Student: The starting design is a 66-residue minibinder against an ArsC/Spx/MgsR family protein from Lactococcus.

The target sequence is MITLISAKNNASVQKMKNWFIFYGLEFQEVNISSTPQDLKREQVIQMVGLCEEGFSDILSTRKRLPEHLEYWMAAFEDMSFNQAVSLIVDNPCVLCTPIAFDERRIQVGFNIDDMRKFIPDVHRKIVMKDKVTALRKLKIS

The binder sequence is SISMEEFIRDIRKVFRAFLRRNGPAAATERDAKILFIELAIQNGLTVGQIDEWWKVYEKEFRREYQ

A model of the two together, with the target as the first chain:
């Protein structure tokens, strides 16, 4: 099951949703702008484990943060792993959005070429050449 | 606190035990990273230690299993 970390008023989030819908791929949404938001510790741990550069791959560098979060983020590398996960779960606004992941792969930010990793392997080469025909084959297989 | 050398010795043992249970085809970098993070949590490593020590272990892992 694909998990999509989303936020309100985000054009890249909508592009990623539209891409999954186009390819007929199901996903569960975690909207970090909603109240209550439902980001779990296990999801943060899973994302960090899937990323090449760990936490730095999922943390936003472009968002304006409240002053107290800026203080804690300045000391982020000195936190224990569990403290870092807790900070993110309690303050999900520090994450990049969108992020899509499952048990095997992760994509941070929308990139149409990189999204191909979510297409089942049996149809991967076909999608590279004929996306419309390949989409029908993925839905049958 | 644990040194990088001690931690890397421990992750070698943990991964070899994992392979004994799951067979040599389970020698993937993904599974090695999962076990590395689990062991890092158990030893209270910081974010910075995990980033630095993983890069050292990842090189060793690739030489041995690729």

How does it sit?

Tutor: Every structure and outcome here is a computer prediction, with nothing measured. The binder uses its second and third helices and the loop between them. Its I37, I41 and I50 gather around target F81, with I37 also reaching target V48. Binder V47 rests against target F55, F76 and E77, and binder T46 against target D78 and M79. Backbone hydrogen bonds join binder L45, V47 and G48 to target F81, M79 and E77, respectively, and binder K33 bonds to the backbone of target C51. Like charges also meet: binder E29 and E58 lie near target E52, and binder D51 near target E77.

Student: What happens in the first trial, with I41L in helix 2 and V47T in helix 3?

Tutor: The pair ranks far lower than the start, and the model cannot place the binder reliably. Leucine reshapes a contact with target F81, while threonine brings a hydroxyl beside target F55 and F76. Either could be responsible, and neither is kept.

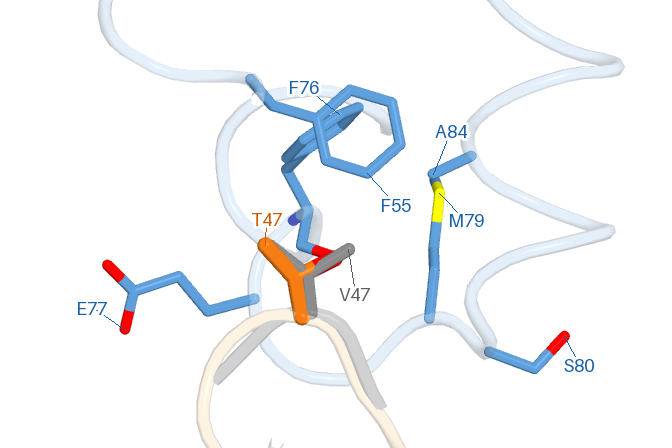
V47T laid onto the earlier pose near target F55, F76, E77 and M79, with the old side chain gray, the new one orange and target residues blue. The close-ups each come from a single predicted structure, whose polar contacts are dashed; the text goes by what most predictions agree on, which may be fewer bonds.

Student: And R62K, further along helix 3?

Tutor: Predicted affinity is essentially unchanged. The arginine only grazes target E52, and the lysine, though still positive, finds no lasting partner. The starting design stays.

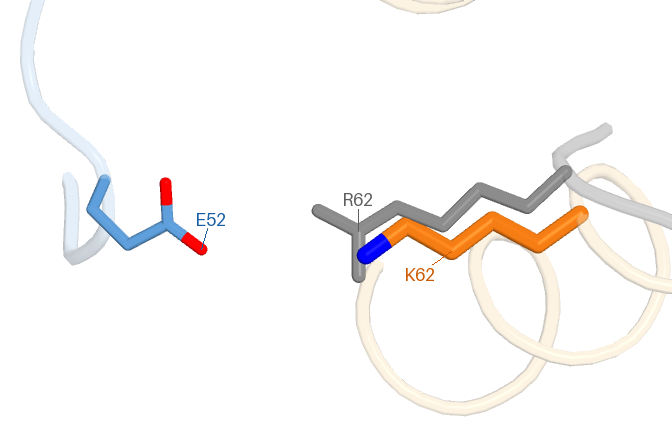
R62K with target E52.

Student: What does E58N do in the same helix?

Tutor: It is predicted to boost binding. The glutamate sits near target E52, while the neutral asparagine makes no consistent contact, so relief of charge repulsion is a likely reason. Binder K33 also gains a hydrogen bond to the backbone of target E53. This becomes the best design so far.

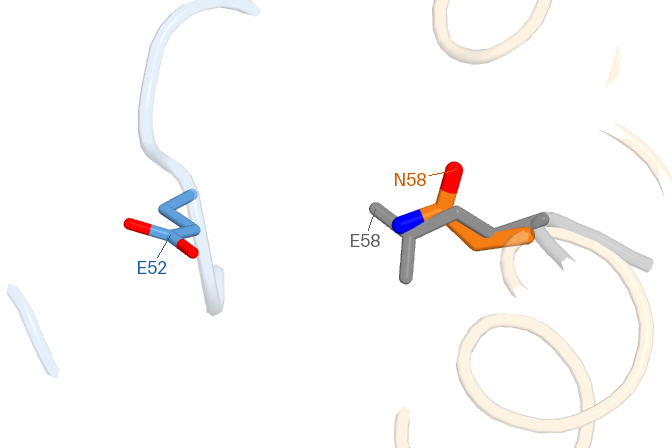
E58N with target E52.

Student: How does K55Y, also in helix 3, compare with that?

Tutor: It ranks about level and is not kept. The lysine just brushes target E53, and the tyrosine settles against nothing on the target.

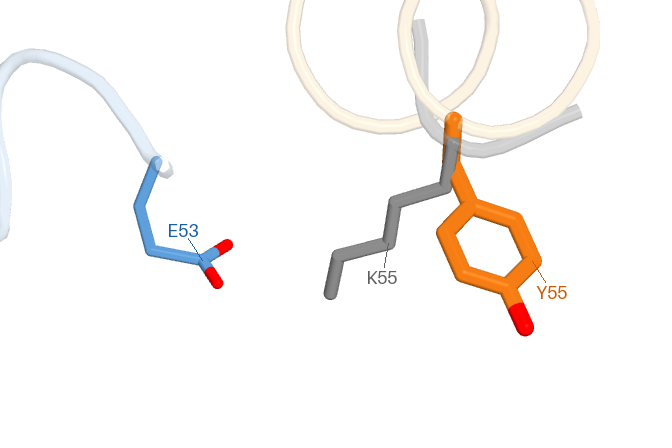
K55Y with target E53.

Student: What about I37A in helix 2?

Tutor: Predicted affinity is far lower, and no dependable binding arrangement emerges. The isoleucine covers target V48 and F81. Alanine's lone methyl group probably leaves that hydrophobic surface unfilled, so I37 stays.

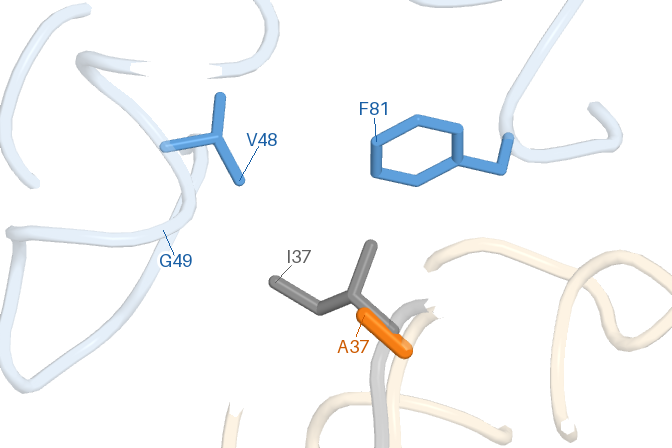
I37A with target V48, G49 and F81.

Student: And I50V in helix 3?

Tutor: This is predicted to stabilize the complex greatly, making it the best design so far. Valine is one carbon smaller and still meets target F81. Elsewhere, binder I41 gains contact with target N82, while binder I37 loses target V48 and binder K33 loses its bond to target E53. The smaller side chain may let the binder settle more comfortably around F81, though the contacts alone don't explain so large a gain.

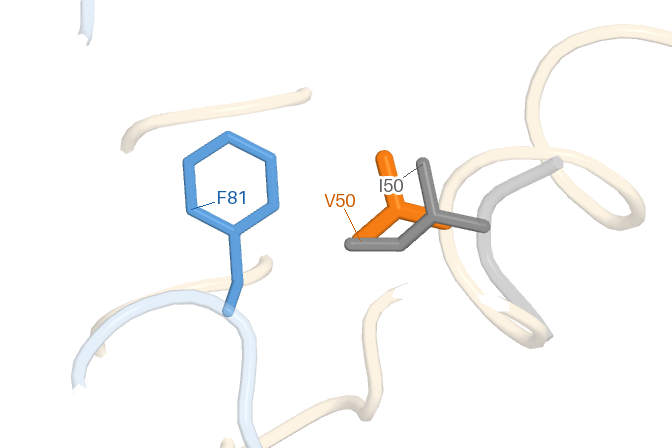
I50V with target F81.

Student: What comes of G48R and D51N together, early in helix 3?

Tutor: The pair ranks higher. The glycine hydrogen-bonds to target E77 through its backbone. Arginine keeps the backbone-to-backbone bond, lies against E77 and adds a salt bridge to target D78. Asparagine replaces a negative charge near E77 with a neutral group that only skims it. Both changes plausibly suit this acidic patch, but their shares cannot be separated. Both enter the best design so far.

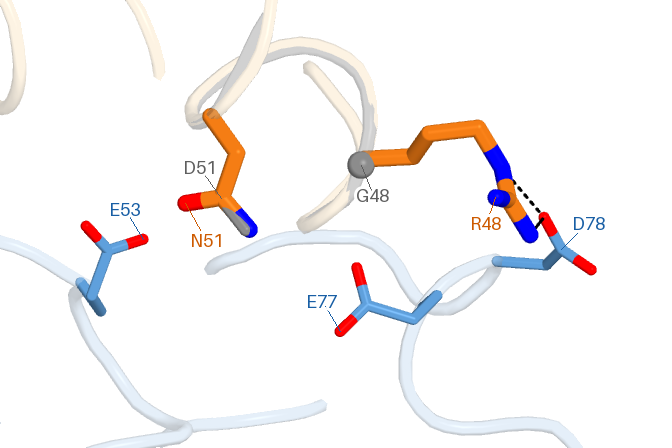
G48R and D51N with target E53, E77 and D78.

Student: What about S1G, at the binder's N-terminus?

Tutor: Predicted binding holds steady. Neither serine nor glycine engages the target. A hydrogen bond appears between binder R30 and the backbone of target E103, without evident benefit, and the mutation is left out.

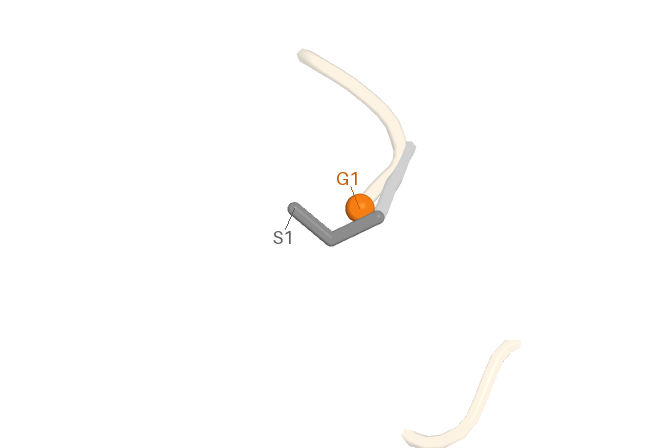
S1G, with no target residue close enough to be drawn.

Student: How does T46W fare in the loop before helix 3?

Tutor: It is predicted to diminish binding sharply. Threonine touches target D78 and M79, whereas tryptophan retains only M79. The large ring may fit poorly in a stretch where the two backbones come close enough to bond. T46 stays.

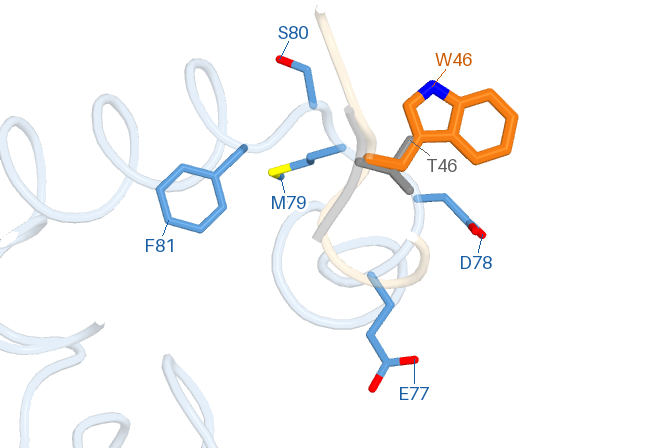
T46W with target E77, D78, M79, S80 and F81.

Student: And N51Q, back in helix 3?

Tutor: The ranking hardly moves. The asparagine skims target E77, while the longer glutamine reaches target E53, resting against it and forming a hydrogen bond. An added polar contact need not help, perhaps because it replaces bonds to water. N51 is retained.

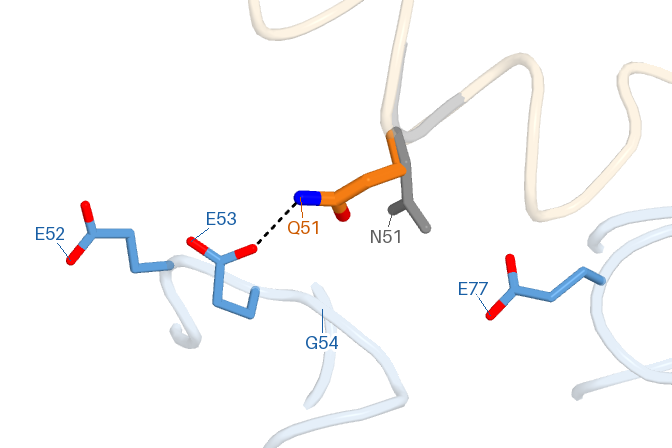
N51Q with target E52, E53, G54 and E77.

Student: What about I37L in helix 2 with L45S in the loop?

Tutor: Together they are predicted to destabilize the complex. Leucine 37 keeps the contact with target F81 and adds target V48, and serine 45 preserves the backbone bond to F81. However, binder K33 loses a hydrogen bond that the best design so far makes to the backbone of target G49. That loss could matter, as could removing a hydrophobic side chain from the loop. Neither mutation can be singled out, and both are dropped.

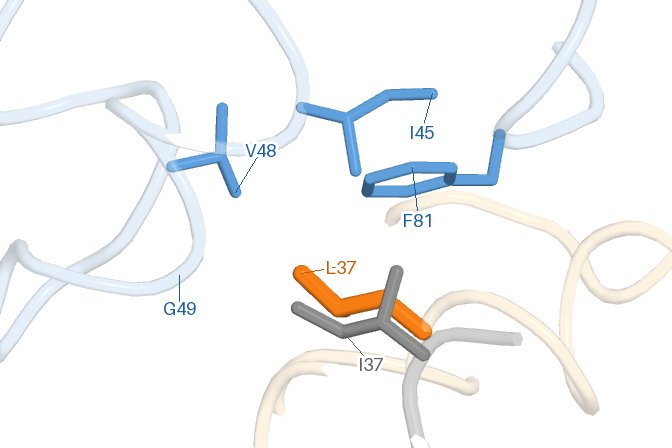
I37L with target I45, V48, G49 and F81.

Student: What does K55F do in helix 3?

Tutor: It leaves predicted affinity about where it was. The lysine's faint contact with target E53 disappears, and phenylalanine, like tyrosine, finds no replacement. This position seems to contribute little, and K55 stays.

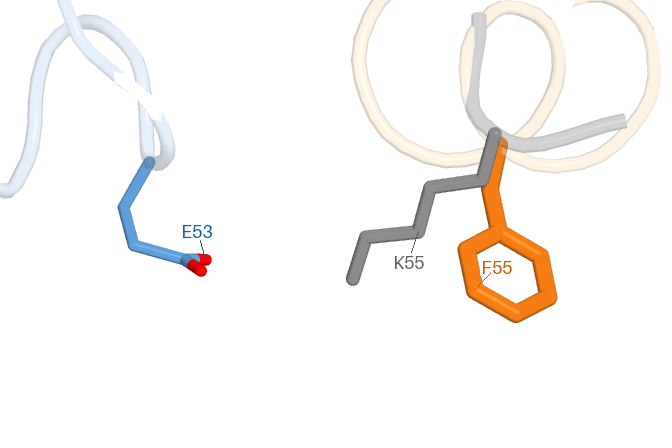
K55F with target E53.

Student: And V47W, at the start of that helix?

Tutor: The design ranks far lower. Tryptophan keeps valine's contacts with target F55, F76 and E77 and the backbone bond to target M79. It also reaches target V48, L59, F81, A84 and I88, and hydrogen-bonds to target S56. Despite all that extra contact, the ring is probably too large to fit without disturbing the site. V47 remains.

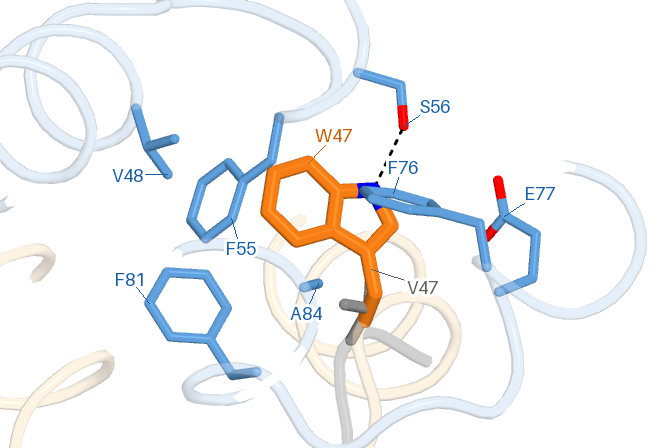
V47W with target V48, F55, S56, F76, E77, F81 and A84.

Student: How about R30M in helix 2?

Tutor: There is no clear change in predicted binding. The arginine lies against target R104, while methionine turns to target G49 and L50. One peripheral contact seems to serve as well as the other, and R30 is kept.

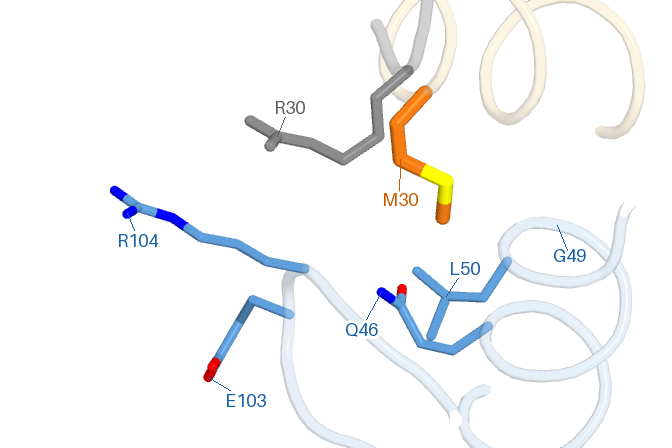
R30M with target Q46, G49, L50, E103 and R104.

Student: And Q66L, at the binder's C-terminus?

Tutor: It ranks much the same. Both side chains stay clear of the target, so the added hydrophobicity has nothing there to act on. It is not carried forward.

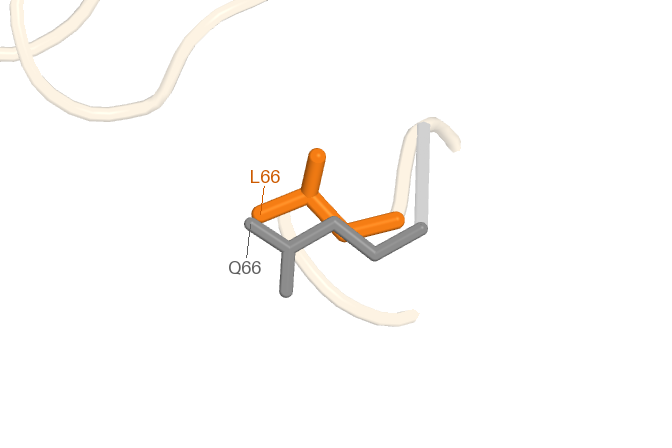
Q66L, with no target residue close enough to be drawn.

Student: What happens with R48H in helix 3?

Tutor: Predicted affinity is comparable. Histidine keeps the backbone bond and the contact with target E77 but gives up the salt bridge to target D78. That suggests the bridge is dispensable, so it may not explain the earlier gain from G48R and D51N. R48 stays.

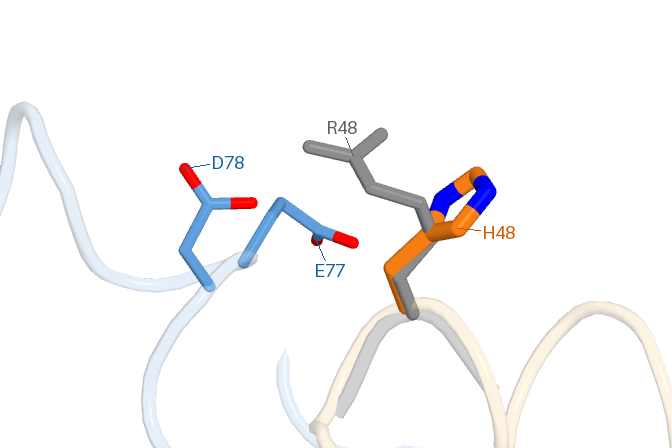
R48H with target E77 and D78.

Student: And V47Y, right beside it?

Tutor: It is predicted to diminish binding severely, and the model finds no convincing placement. Valine's fit against target F55, F76 and E77 is apparently hard to reproduce with a large aromatic ring, in line with the tryptophan result. The mutation is dropped.

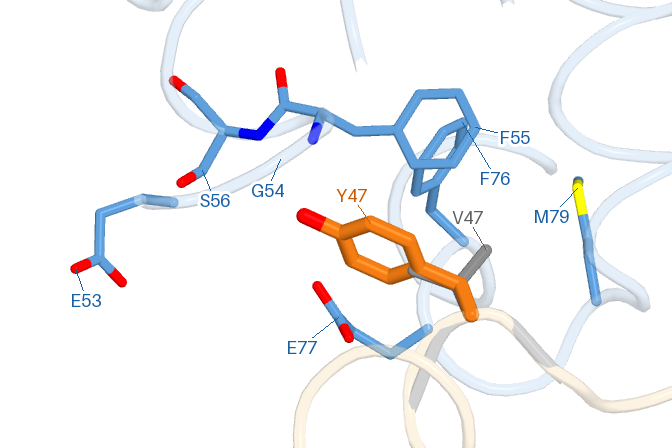
V47Y laid onto the earlier pose near target F55, F76, E77 and M79.

Student: What about K33S with I41N, both in helix 2?

Tutor: This pair ranks far lower. The lysine lies along target G49 and bonds to the backbones of target G49 and C51, whereas serine scarcely reaches G49. The isoleucine contacts target F81 and N82, and the polar asparagine keeps only F81. Binder R30 gains a backbone partner in target E103, and binder R48 a salt bridge to target E77, but these don't compensate. Lost hydrogen bonds, poorer hydrophobic cover or both could be the cause. Neither mutation is kept.

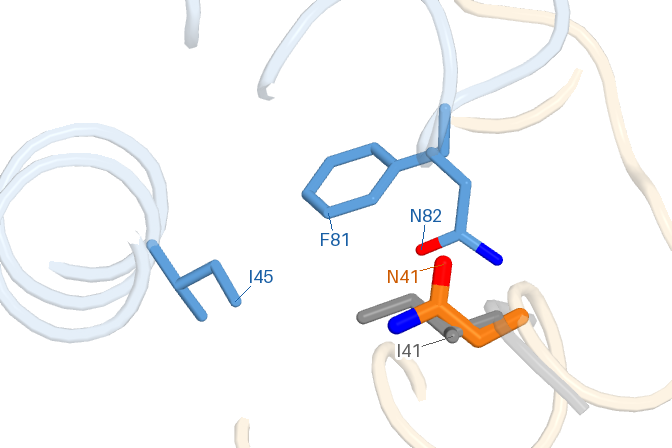
I41N with target I45, F81 and N82.

Student: Which design is best overall?

Tutor: The one carrying G48R, I50V, D51N and E58N. It ranks far higher than the start, and its interface is predicted with confidence.

Its sequence is SISMEEFIRDIRKVFRAFLRRNGPAAATERDAKILFIELAIQNGLTVRQVNEWWKVYNKEFRREYQ

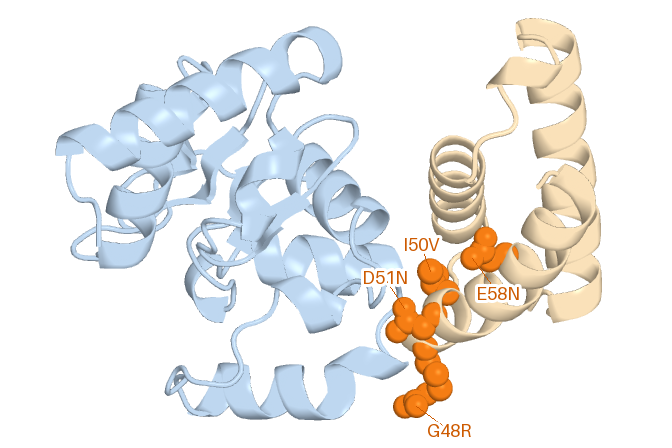
The whole final complex, with the target pale blue, the binder pale orange and side chains that differ from the start as orange spheres.

Student: So what does this target want from a binder?

Tutor: The predictions favor a closely fitted hydrophobic patch around target F81, with isoleucine at binder position 37 and valine at 50. Binder I41 belongs to that patch, and binder K33 reaches the target backbone nearby, though each was changed only alongside another mutation. Against target F55 and F76, they favor a compact valine at binder position 47. The preferred design also has a small threonine at 46 and backbone bonds from 45, 47 and 48 to target F81, M79 and E77.

Facing the target's acidic E52, E77 and D78, the predictions favor neutral or positive side chains: asparagine at binder position 58, asparagine or glutamine at 51, and arginine or histidine at 48. Binder positions 1, 30, 55, 62 and 66 tolerate the changes tried. What they suggest avoiding is negative charge near those acids, trimming position 37 to alanine, and large rings at 46 or 47, even when a ring touches more of the target.